# Antibody Fv design against a bacterial plasmid stabilization protein

Target, a bacterial plasmid stabilization protein: MQIYFTENFKKKFNKLPGKIQDKFEKRLDMFIKTPSHPFLKVHPLRGNLIGYRAFSVTGDYRVVYKLIDKNSAKFISIGTHAQVYE

Starting Fv, with VH and VL each numbered sequentially: VH: QVQLVQSGAEVKKPGSSVKVSCKASGGTYDRYIDGWVRQAPGQGLEWVGSVLPDSGTANYARKFQGRVTITADKSSNIAYMELTSLRFEDTAVYYCARGNLAIKSGIGDIVYYYFAVWGQGTTVTVSS VL: QSALTQPPSASGSPGQSVTISCTGTYNNGREIKNVSWYQQHAGKVPKLMIFEVNKRPSGVPDRFSGSKSGNTASLTVSGLQAEDEADYYCSSSEFLSTAMVFGGGTKLTVL

Computed backbone of the complex, before any changes:
């Protein structure tokens, strides 16, 4: 899986607590190897976010992403459940 | 191997501007970053800013924000640093450097970088 | 903005080993991850000695090595030689960022 990042993702990532950034890097490695890994809790999003997907980082933190194709994803946002679904 | 050649020394008055050029030759990178680092007399290395030539996205150290503009022309392989409202403390050697991106499998974006190749430096003297 | 702290000086006799430390965190308290080391002889341009914590560019002697433990990165120069007398700077860039920071530098003296 090839990963690309939006400027919005990078901006939000850089504001996160360092422990969350560390956990994200581990989950990123997991997603690259096994996008469907159960620990990620990958699910499609609905409503205004139809066409996007999310995976769990730790606790309340989520990554919102979109599949570009079967081998590529674009990470759109990261934050708490409330922050990313607004 | 890429080589970086910078424009010549500059003597400037306080309140003026300077634009330093940095021409790359000899090789090609698929993905790279152009950076600027200065060194005041007897002082250490200080990052000024960097630019991604592919997107034109630049980032600057906080102390230079608003006074510095860093650009790159990918077609001519020339990067520029312009520093405005010059002060006496801006007297320094200004280096351009080309950064290699750390390779991480599965990531199509910058992860980390380090300055693999350095220009010869351009002395900028701010004097009345 | 992140800061990296180095001792202002270090010294050793020819043939000995010297270790230079580089300690710091990113603005959010995260430990530094990717560390590079640069050598600068007096009046010369900086030269990359170590990248990605512990990797050497082609042409850098294997007596230069790098390591990291927690917030502290280290450059070790073994088999110290007179030409190793120089200033040494650590640097780090943040993950997914174009920002970079340098340490204050360490003057290495060969006695």
């Amino acid at each position: 899986m090839q990963i690309y990042f939006t400027e919005n993702f990078k901006k939000k990532f850089n504001k996160l607590p360092g422990k969350i950034q560390d956990k994200f890097e581990k989950r990123l490695d997991m997603f690259i190897k096994t996008p469907s890994h159960p620990f990620l809790k990958v699910h499609p999003l609905r409503g205004n976010l139809i066409g996007y997907r999310a995976f769990s980082v730790t606790g309340d933190y989520r990554v919102v992403y979109k599949l570009i194709d079967k081998n590529s994803a674009k990470f759109i946002s990261i934050g708490t459940h409330a922050q990313v679904y607004e | 191997q890429v080589q970086l050649v910078q424009s010549g020394a500059e003597v400037k008055k306080p309140g003026s501007s300077v634009k330093v050029s940095c021409k790359a030759s000899g090789g090609t990178y698929d993905r790279y970053i152009d950076g600027w680092v200065r060194q005041a007399p007897g002082q250490g290395l200080e990052w000024v800013g960097s630019v991604l030539p592919d997107s034109g996205t630049a980032n600057y150290a906080r102390k230079f924000q608003g006074r510095v503009t860093i650009t790159a022309d990918k077609s001519s392989n020339i990067a520029y640093m312009e520093l405005t409202s010059l002060r006496f403390e801006d007297t320094a050697v200004y280096y351009c450097a080309r950064g290699n991106l750390a390779i991480k499998s599965g990531i199509g974006d910058i992860v980390y970088y380090y300055f693999a190749v350095w220009g010869q430096g351009t002395t900028v003297t701010v004097s009345s | 903005q992140s800061a990296l702290t180095q001792p202002p000086s270090a010294s050793g006799s020819p043939g000995q080993s010297v270790t230079i430390s580089c300690t710091g965190t990113y603005n959010n308290g995260r430990e530094i991850k990717n560390v590079s080391w640069y050598q600068q002889h007096a009046g010369k341009v900086p030269k990359l000695m170590i990248f990605e914590v512990n990797k050497r560019p082609s042409g850098v002697p294997d007596r230069f090595s790098g390591s990291k433990s927690g917030n502290t990165a280290s450059l070790t120069v073994s088999g110290l030689q007179a030409e190793d007398e120089a200033d040494y700077y650590c640097s780090s860039s943040e993950f997914l960022s174009t920002a970079m920071v340098f340490g204050g530098g360490t003057k290495l003296t060969v006695l």

All structures and binding effects here come from computed models of the complex, not from measurements.

## Step 1: VL N28W and VL K33R

In CDR-L1, VL N28 hydrogen-bonds to target Q21 and the backbone of target L16, while VL K33 forms a salt bridge with target D22. Together, the N28W and K33R replacements compromise predicted affinity.

VL W28 only grazes target G18, and VL R33 pairs with target E25 instead of D22. The lost hydrogen bonds are a plausible cause, but the two effects cannot be separated. The starting design remains the parent.

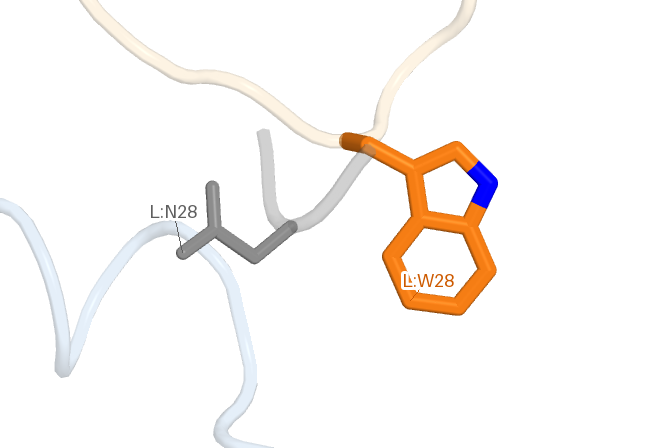
VL N28W with the old binder overlaid on the new pose, old side chain gray and new orange; target residues, blue in close-ups, are too distant to appear. Only one of the repeated predictions is pictured each time, with dashes for its possible hydrogen bonds; some don't hold up in repeat predictions, and the text doesn't count them.

## Step 2: VL R30P

VL R30 lies against target G18 and Q21 and forms salt bridges with target D22 and E25. Swap in R30P and the Fv is predicted to end up a weaker binder.

Proline merely brushes target G18, and the hydrogen bonds of VL N28 disappear too. VL K33 picks up target E25, but this acidic patch probably needs the reach and charge of arginine. The parent is kept.

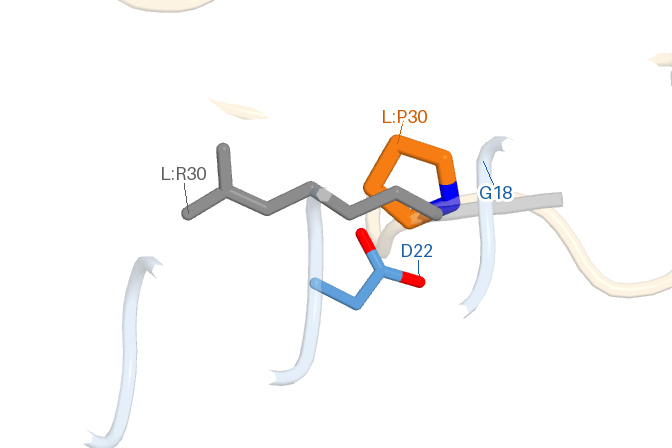
VL R30P with target G18 and D22, the old binder overlaid on the new pose.

## Step 3: VH Y112N

VH Y112, in CDR-H3, makes only glancing contact with target E25. Y112N is evaluated for its effect on binding, and the computed call is neutral.

Asparagine makes no lasting contact, which suggests that tyrosine contributes little in this parent. The replacement is not carried forward.

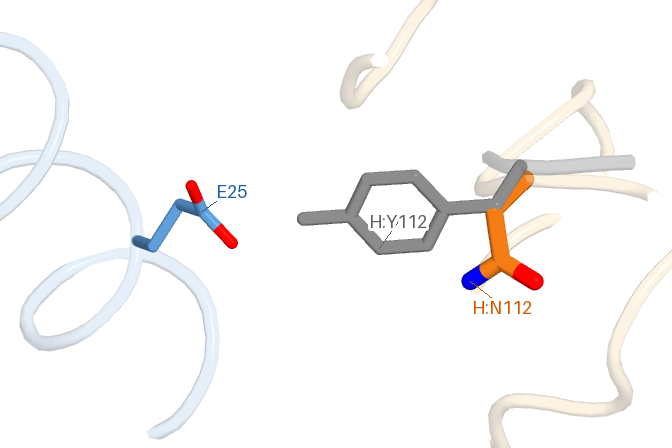
VH Y112N beside target E25.

## Step 4: VL N28K and VL F95I

VL N28 bonds to target L16 and Q21, and VL F95, in CDR-L3, rests against target F13 and E25. N28K with F95I may render the Fv far less potent at binding than the parent, according to the prediction.

The model cannot place this variant reliably, so its contacts are unknown. Losing a polar anchor and an aromatic ring at once may be too much, though neither can be blamed alone. Both replacements are dropped.

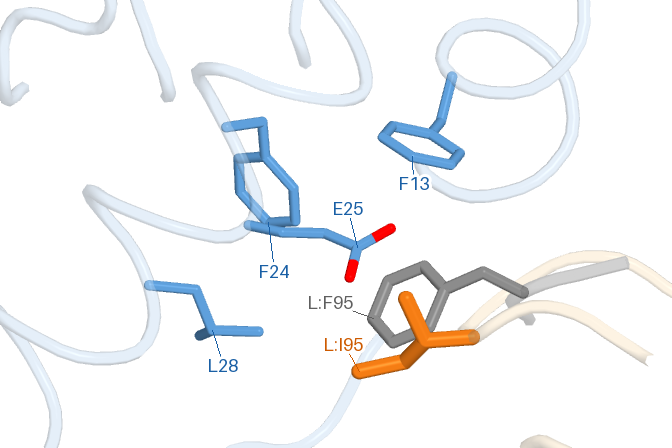
VL F95I with target F13, F24, E25 and L28.

## Step 5: VH I107M

VH I107, in CDR-H3, makes hydrophobic contact with target L28. Our model suggests that I107M hinders recognition of the target.

Methionine finds no stable partner, and VL N28 loses its bond to the target L16 backbone. Hydrophobicity alone seems insufficient here, and the more rigid, branched shape of isoleucine may fit better. The parent stands.

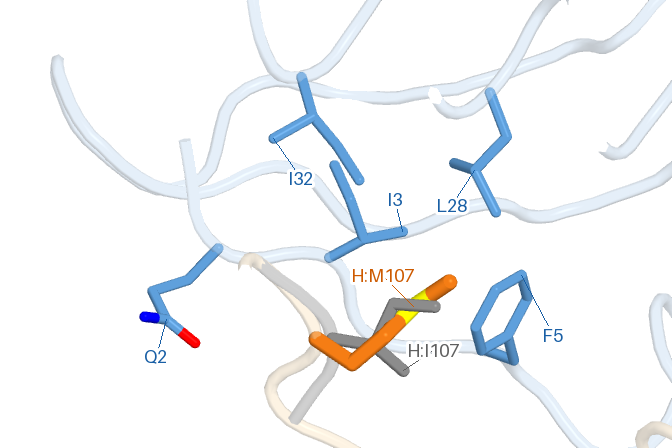
VH I107M with target Q2, I3, F5, L28 and I32.

## Step 6: VH S105D and VH Y112D

In CDR-H3, VH S105 skims target I32 and VH Y112 skims target E25. For predicted binding, S105D with Y112D is neutral.

VH D105 stays at the fringe of target I32, and VH D112 does not engage the target. Both charges are probably tolerated because these positions are peripheral in this parent. Neither is adopted.

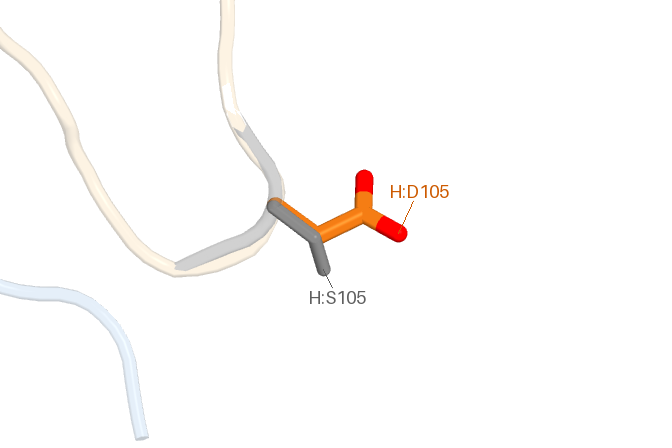
VH S105D, with no target residue near enough to draw.

## Step 7: VL N28G

This replacement alone removes the VL N28 side chain, which bonds to target L16 and Q21. The N28G mutation lowers predicted affinity.

Glycine makes no persistent contact. New hydrogen bonds, from VL R30 to target Q21 and from VH Y112 to target E25, do not make up the loss. The small amide of asparagine, able both to donate and to accept hydrogen bonds, appears to matter in its own right. The parent is unchanged.

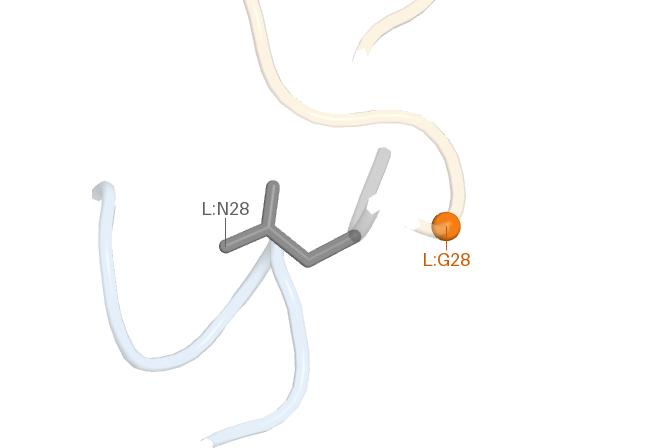
VL N28G with the old binder overlaid on the new pose and no target residue in range.

## Step 8: VH G108Y

VH G108, in CDR-H3, forms a backbone-to-backbone hydrogen bond with I3 in the target's N-terminal strand. Swap in G108Y and the model yields a stronger binder.

Tyrosine keeps that bond and lays its ring against target Q2 and Y4, while VL F95 gains contact with target L28. Alternate side chains on a strand point the same way, so Q2 and Y4 likely offer a shelf that glycine leaves uncovered. This design becomes the parent.

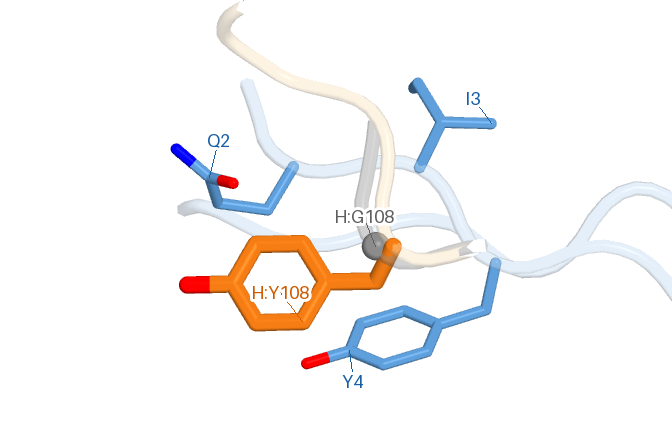
VH G108Y with target Q2, I3 and Y4.

## Step 9: VH Y112P

In the new parent, VH Y112 hydrogen-bonds to target E25. When Y112P is evaluated, the predicted effect on binding is strongly unfavorable.

Proline loses the bond, and VL R30 no longer lies against target D22. The position appears to matter more now that tyrosine engages E25, and proline may also distort the CDR-H3 backbone. The replacement is discarded.

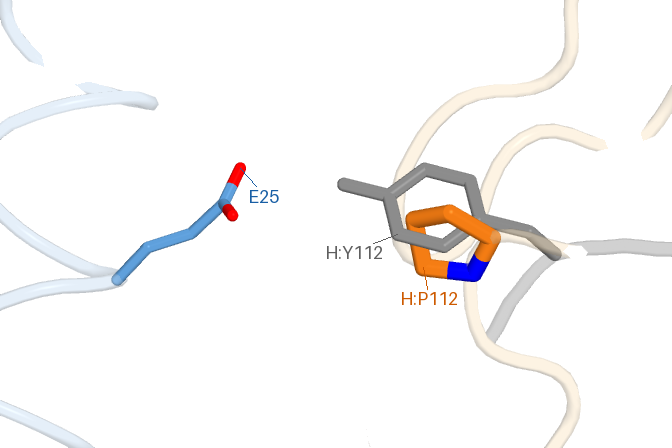
VH Y112P beside target E25.

## Step 10: VH D109L

VH D109, in CDR-H3, sits against target F5 and forms a salt bridge with target K10. Modelling indicates that D109L may leave the Fv much less potent at binding.

Leucine holds neither contact, and the neighboring VH Y108 loses target Q2, Y4 and its backbone bond to I3. The charge pair probably helps pin the loop along the target strand. The parent is retained.

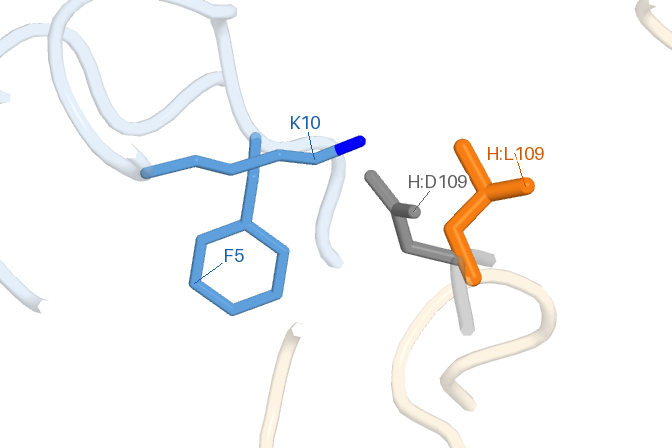
VH D109L with target F5 and K10.

## Step 11: VH I107T and VH Y108G

VH I107 now contacts target L28 and I32, while VH Y108 covers target Q2 and Y4 and bonds to I3. Our model suggests that I107T with Y108G severely hinders recognition.

VH T107 touches target F5 and makes a backbone hydrogen bond to Q2, but leaves L28 and I32. VH G108 keeps only the I3 bond. Undoing step 8 likely explains part of the drop, and the smaller, polar threonine may add to it. Neither is kept.

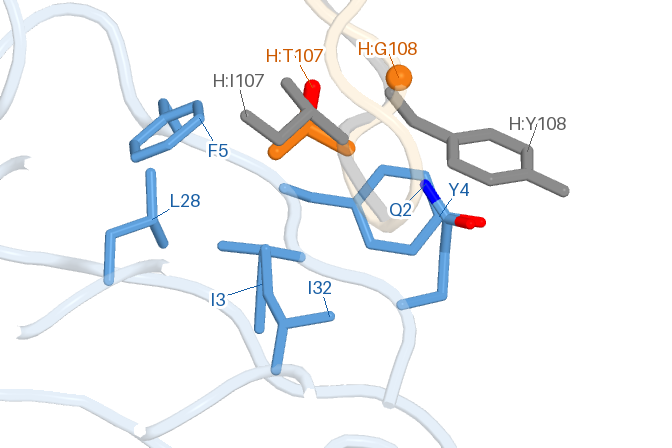
VH I107T and Y108G with target Q2, I3, Y4, F5, L28 and I32.

## Step 12: VH S105I and VL N28E

VH S105 lies at the edge of target I32, and VL N28 bonds to target L16 and Q21. For binding, S105I with N28E is predicted to be detrimental.

VH I105 nestles among target I3, F5, L28 and I32, but the Fv shifts. VL E28 only brushes target G18, and VL E31 comes close to the like-charged target D22. VH K104 loses its salt bridge to target D29, and VH Y108 loses target I3 and Y4. These costs seem to outweigh the new packing, though neither replacement is isolated. The parent stays.

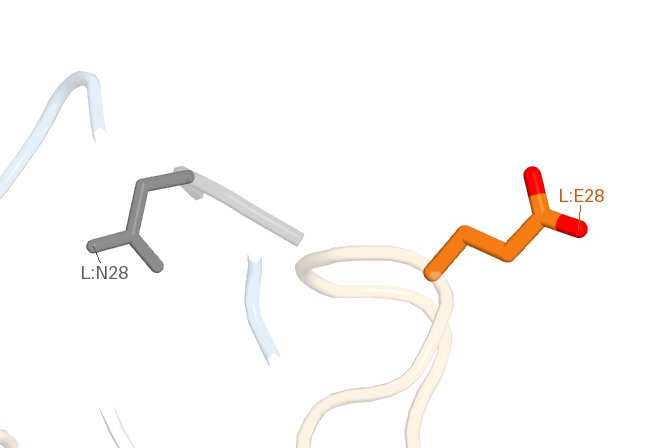
VL N28E with the old binder overlaid on the new pose and no target residue close enough to show.

## Step 13: VH Y112K

VH Y112 hydrogen-bonds to the acidic target E25. The Y112K mutation weakens modelled affinity.

Despite its complementary charge, lysine forms no stable contact, and VL R30 loses its packing against target D22. A flexible amine apparently cannot stand in for the well-placed tyrosine. The parent is unchanged.

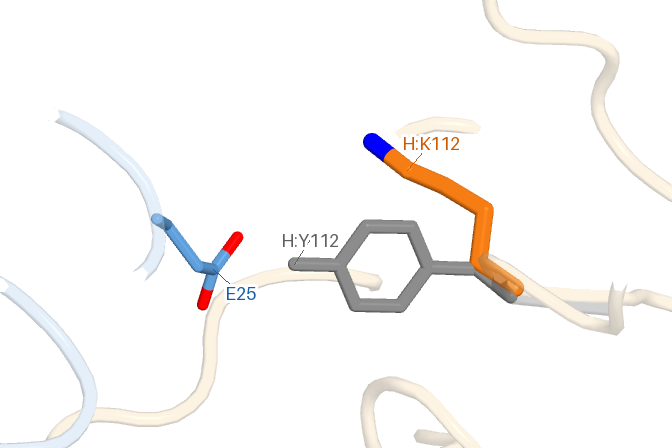
VH Y112K beside target E25.

## Step 14: VH V111T

VH V111, in CDR-H3, has no regular contact with the target. Swap in V111T and the Fv is expected to bind more tightly.

Threonine also stays clear of the target, though VL L96 gains contact with target F13. The contacts do not readily explain the gain, which may come from an effect on loop shape. This design is the new parent.

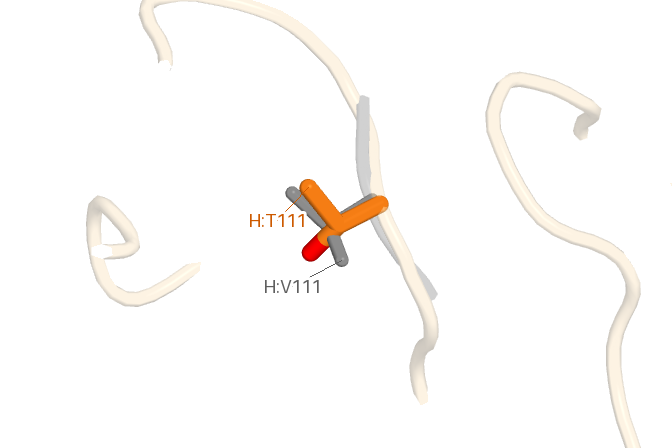
VH V111T, with no target residue within drawing range.

## Step 15: VH G106R and VH Y108H

VH G106 and VH Y108 both make backbone hydrogen bonds with target I3, and the tyrosine covers target Q2 and Y4. G106R with Y108H is evaluated, and the computed call on binding is favorable.

The backbone bonds persist. VH R106 adds packing against target I32, while VH H108 stays on target Y4 and hydrogen-bonds to Q2. VH I107 trades target L28 for F5. Either new side chain could be responsible, and both pass into the parent.

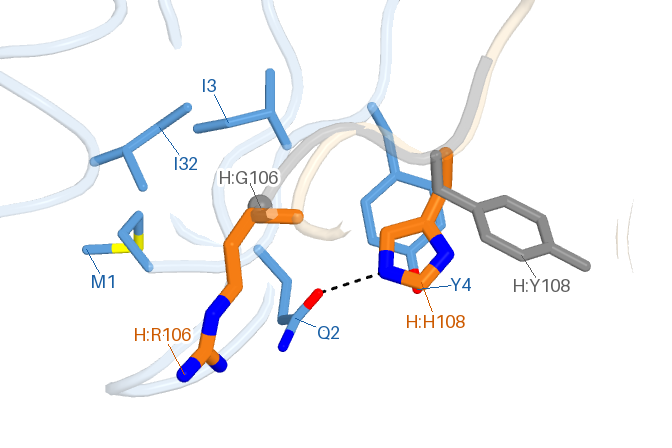
VH Y108H and G106R with target M1, Q2, I3, Y4 and I32.

## Step 16: VH Y112W

VH Y112 now both leans on target E25 and hydrogen-bonds to it. By prediction, Y112W may make the Fv less potent at binding than the parent.

Tryptophan does not hold E25, although VL F95 gains target F24. An aromatic ring alone seems insufficient, which points to the tyrosine hydroxyl once that bond has formed. The replacement is dropped.

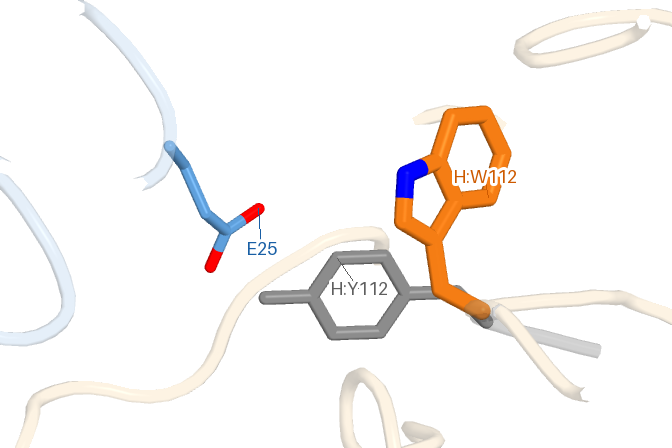
VH Y112W beside target E25.

## Step 17: VL E94I

VL E94, in CDR-L3, makes no sustained contact with the target. Our model suggests that E94I does not appreciably affect recognition.

Isoleucine just grazes target N14, and VL F95 exchanges target L28 for F24. Trading one hydrophobic contact for another plausibly leaves little net change. The parent is kept.

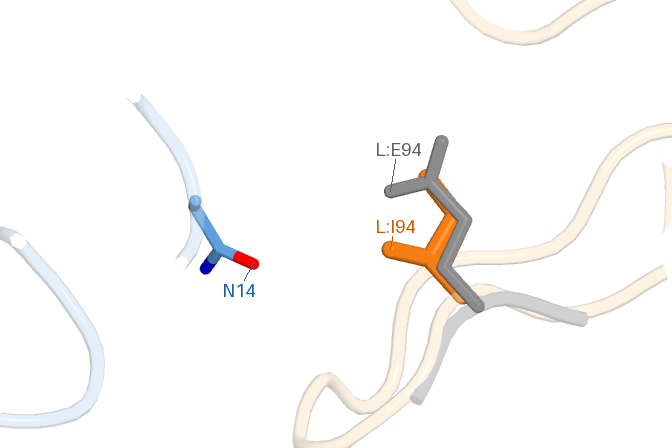
VL E94I near target N14.

## Step 18: VH A102P and VL E94I

Neither VH A102, in CDR-H3, nor VL E94 engages the target. For predicted binding, A102P with E94I is beneficial.

The new residues also stay off the target. VH I107 regains target L28, VL F95 again exchanges L28 for F24, and VL L96 loses target F13. Since E94I alone is neutral in the same parent, the gain likely depends on the proline, alone or with the isoleucine, perhaps through a stiffer CDR-H3. Both are kept.

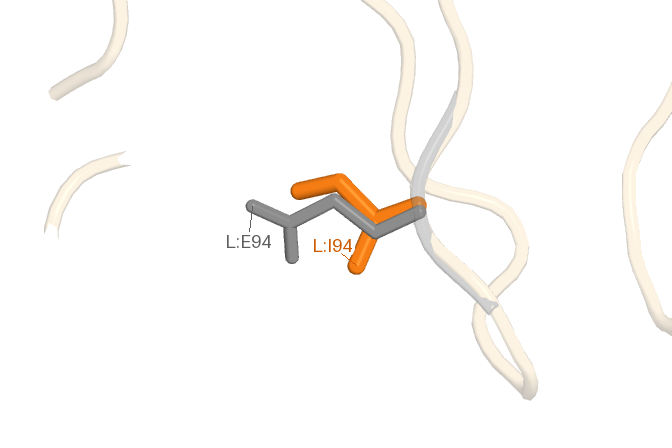
VL E94I, with no target residue near enough to appear.

## The resulting design

The step 18 design is the best overall. It carries VH A102P, G106R, G108H and V111T with VL E94I, and is predicted to bind far better than the starting Fv, through a confidently modelled interface.

Final sequence: VH: QVQLVQSGAEVKKPGSSVKVSCKASGGTYDRYIDGWVRQAPGQGLEWVGSVLPDSGTANYARKFQGRVTITADKSSNIAYMELTSLRFEDTAVYYCARGNLPIKSRIHDITYYYFAVWGQGTTVTVSS VL: QSALTQPPSASGSPGQSVTISCTGTYNNGREIKNVSWYQQHAGKVPKLMIFEVNKRPSGVPDRFSGSKSGNTASLTVSGLQAEDEADYYCSSSIFLSTAMVFGGGTKLTVL

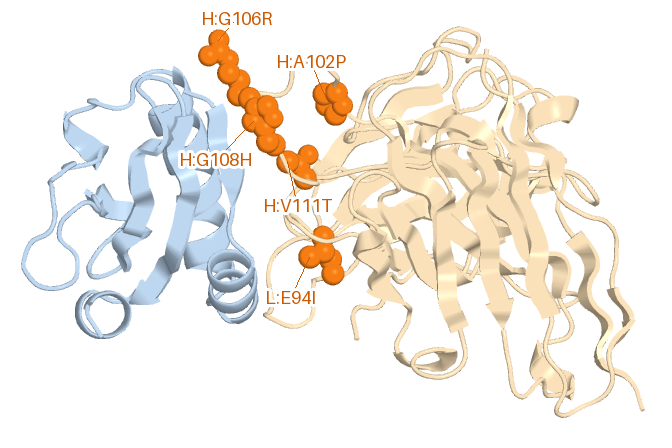
The whole final complex, with the target pale blue, the binder pale orange and the side chains that differ from the start as orange spheres.

## What this target wants from a binder

The predictions favor a CDR-H3 that runs along the target's N-terminal strand, with VH 106 and 108 bonded to the backbone of target I3. They favor a ring at VH 108 over target Q2 and Y4, isoleucine at VH 107 against target F5, L28 and I32, and aspartate at VH 109 opposite target K10. Arginine at VH 106, tested only alongside histidine at VH 108, reaches target I32.

On the target's helical face, the favored designs keep VL N28 for target L16 and Q21, basic VL R30 and K33 for the acidic D22 and E25 patch, and VH Y112 for E25. Hydrophobic VL F95 and L96 cover target F5, F9, F13 and F24.

The models argue against replacing VL N28, VL R30, VH I107 or VH D109, or VH Y112 once it bonds to target E25. They also caution against added packing that comes with a shifted pose and broken strand pairing. Away from direct contact, they favor threonine at VH 111 and, together with VL I94, proline at VH 102.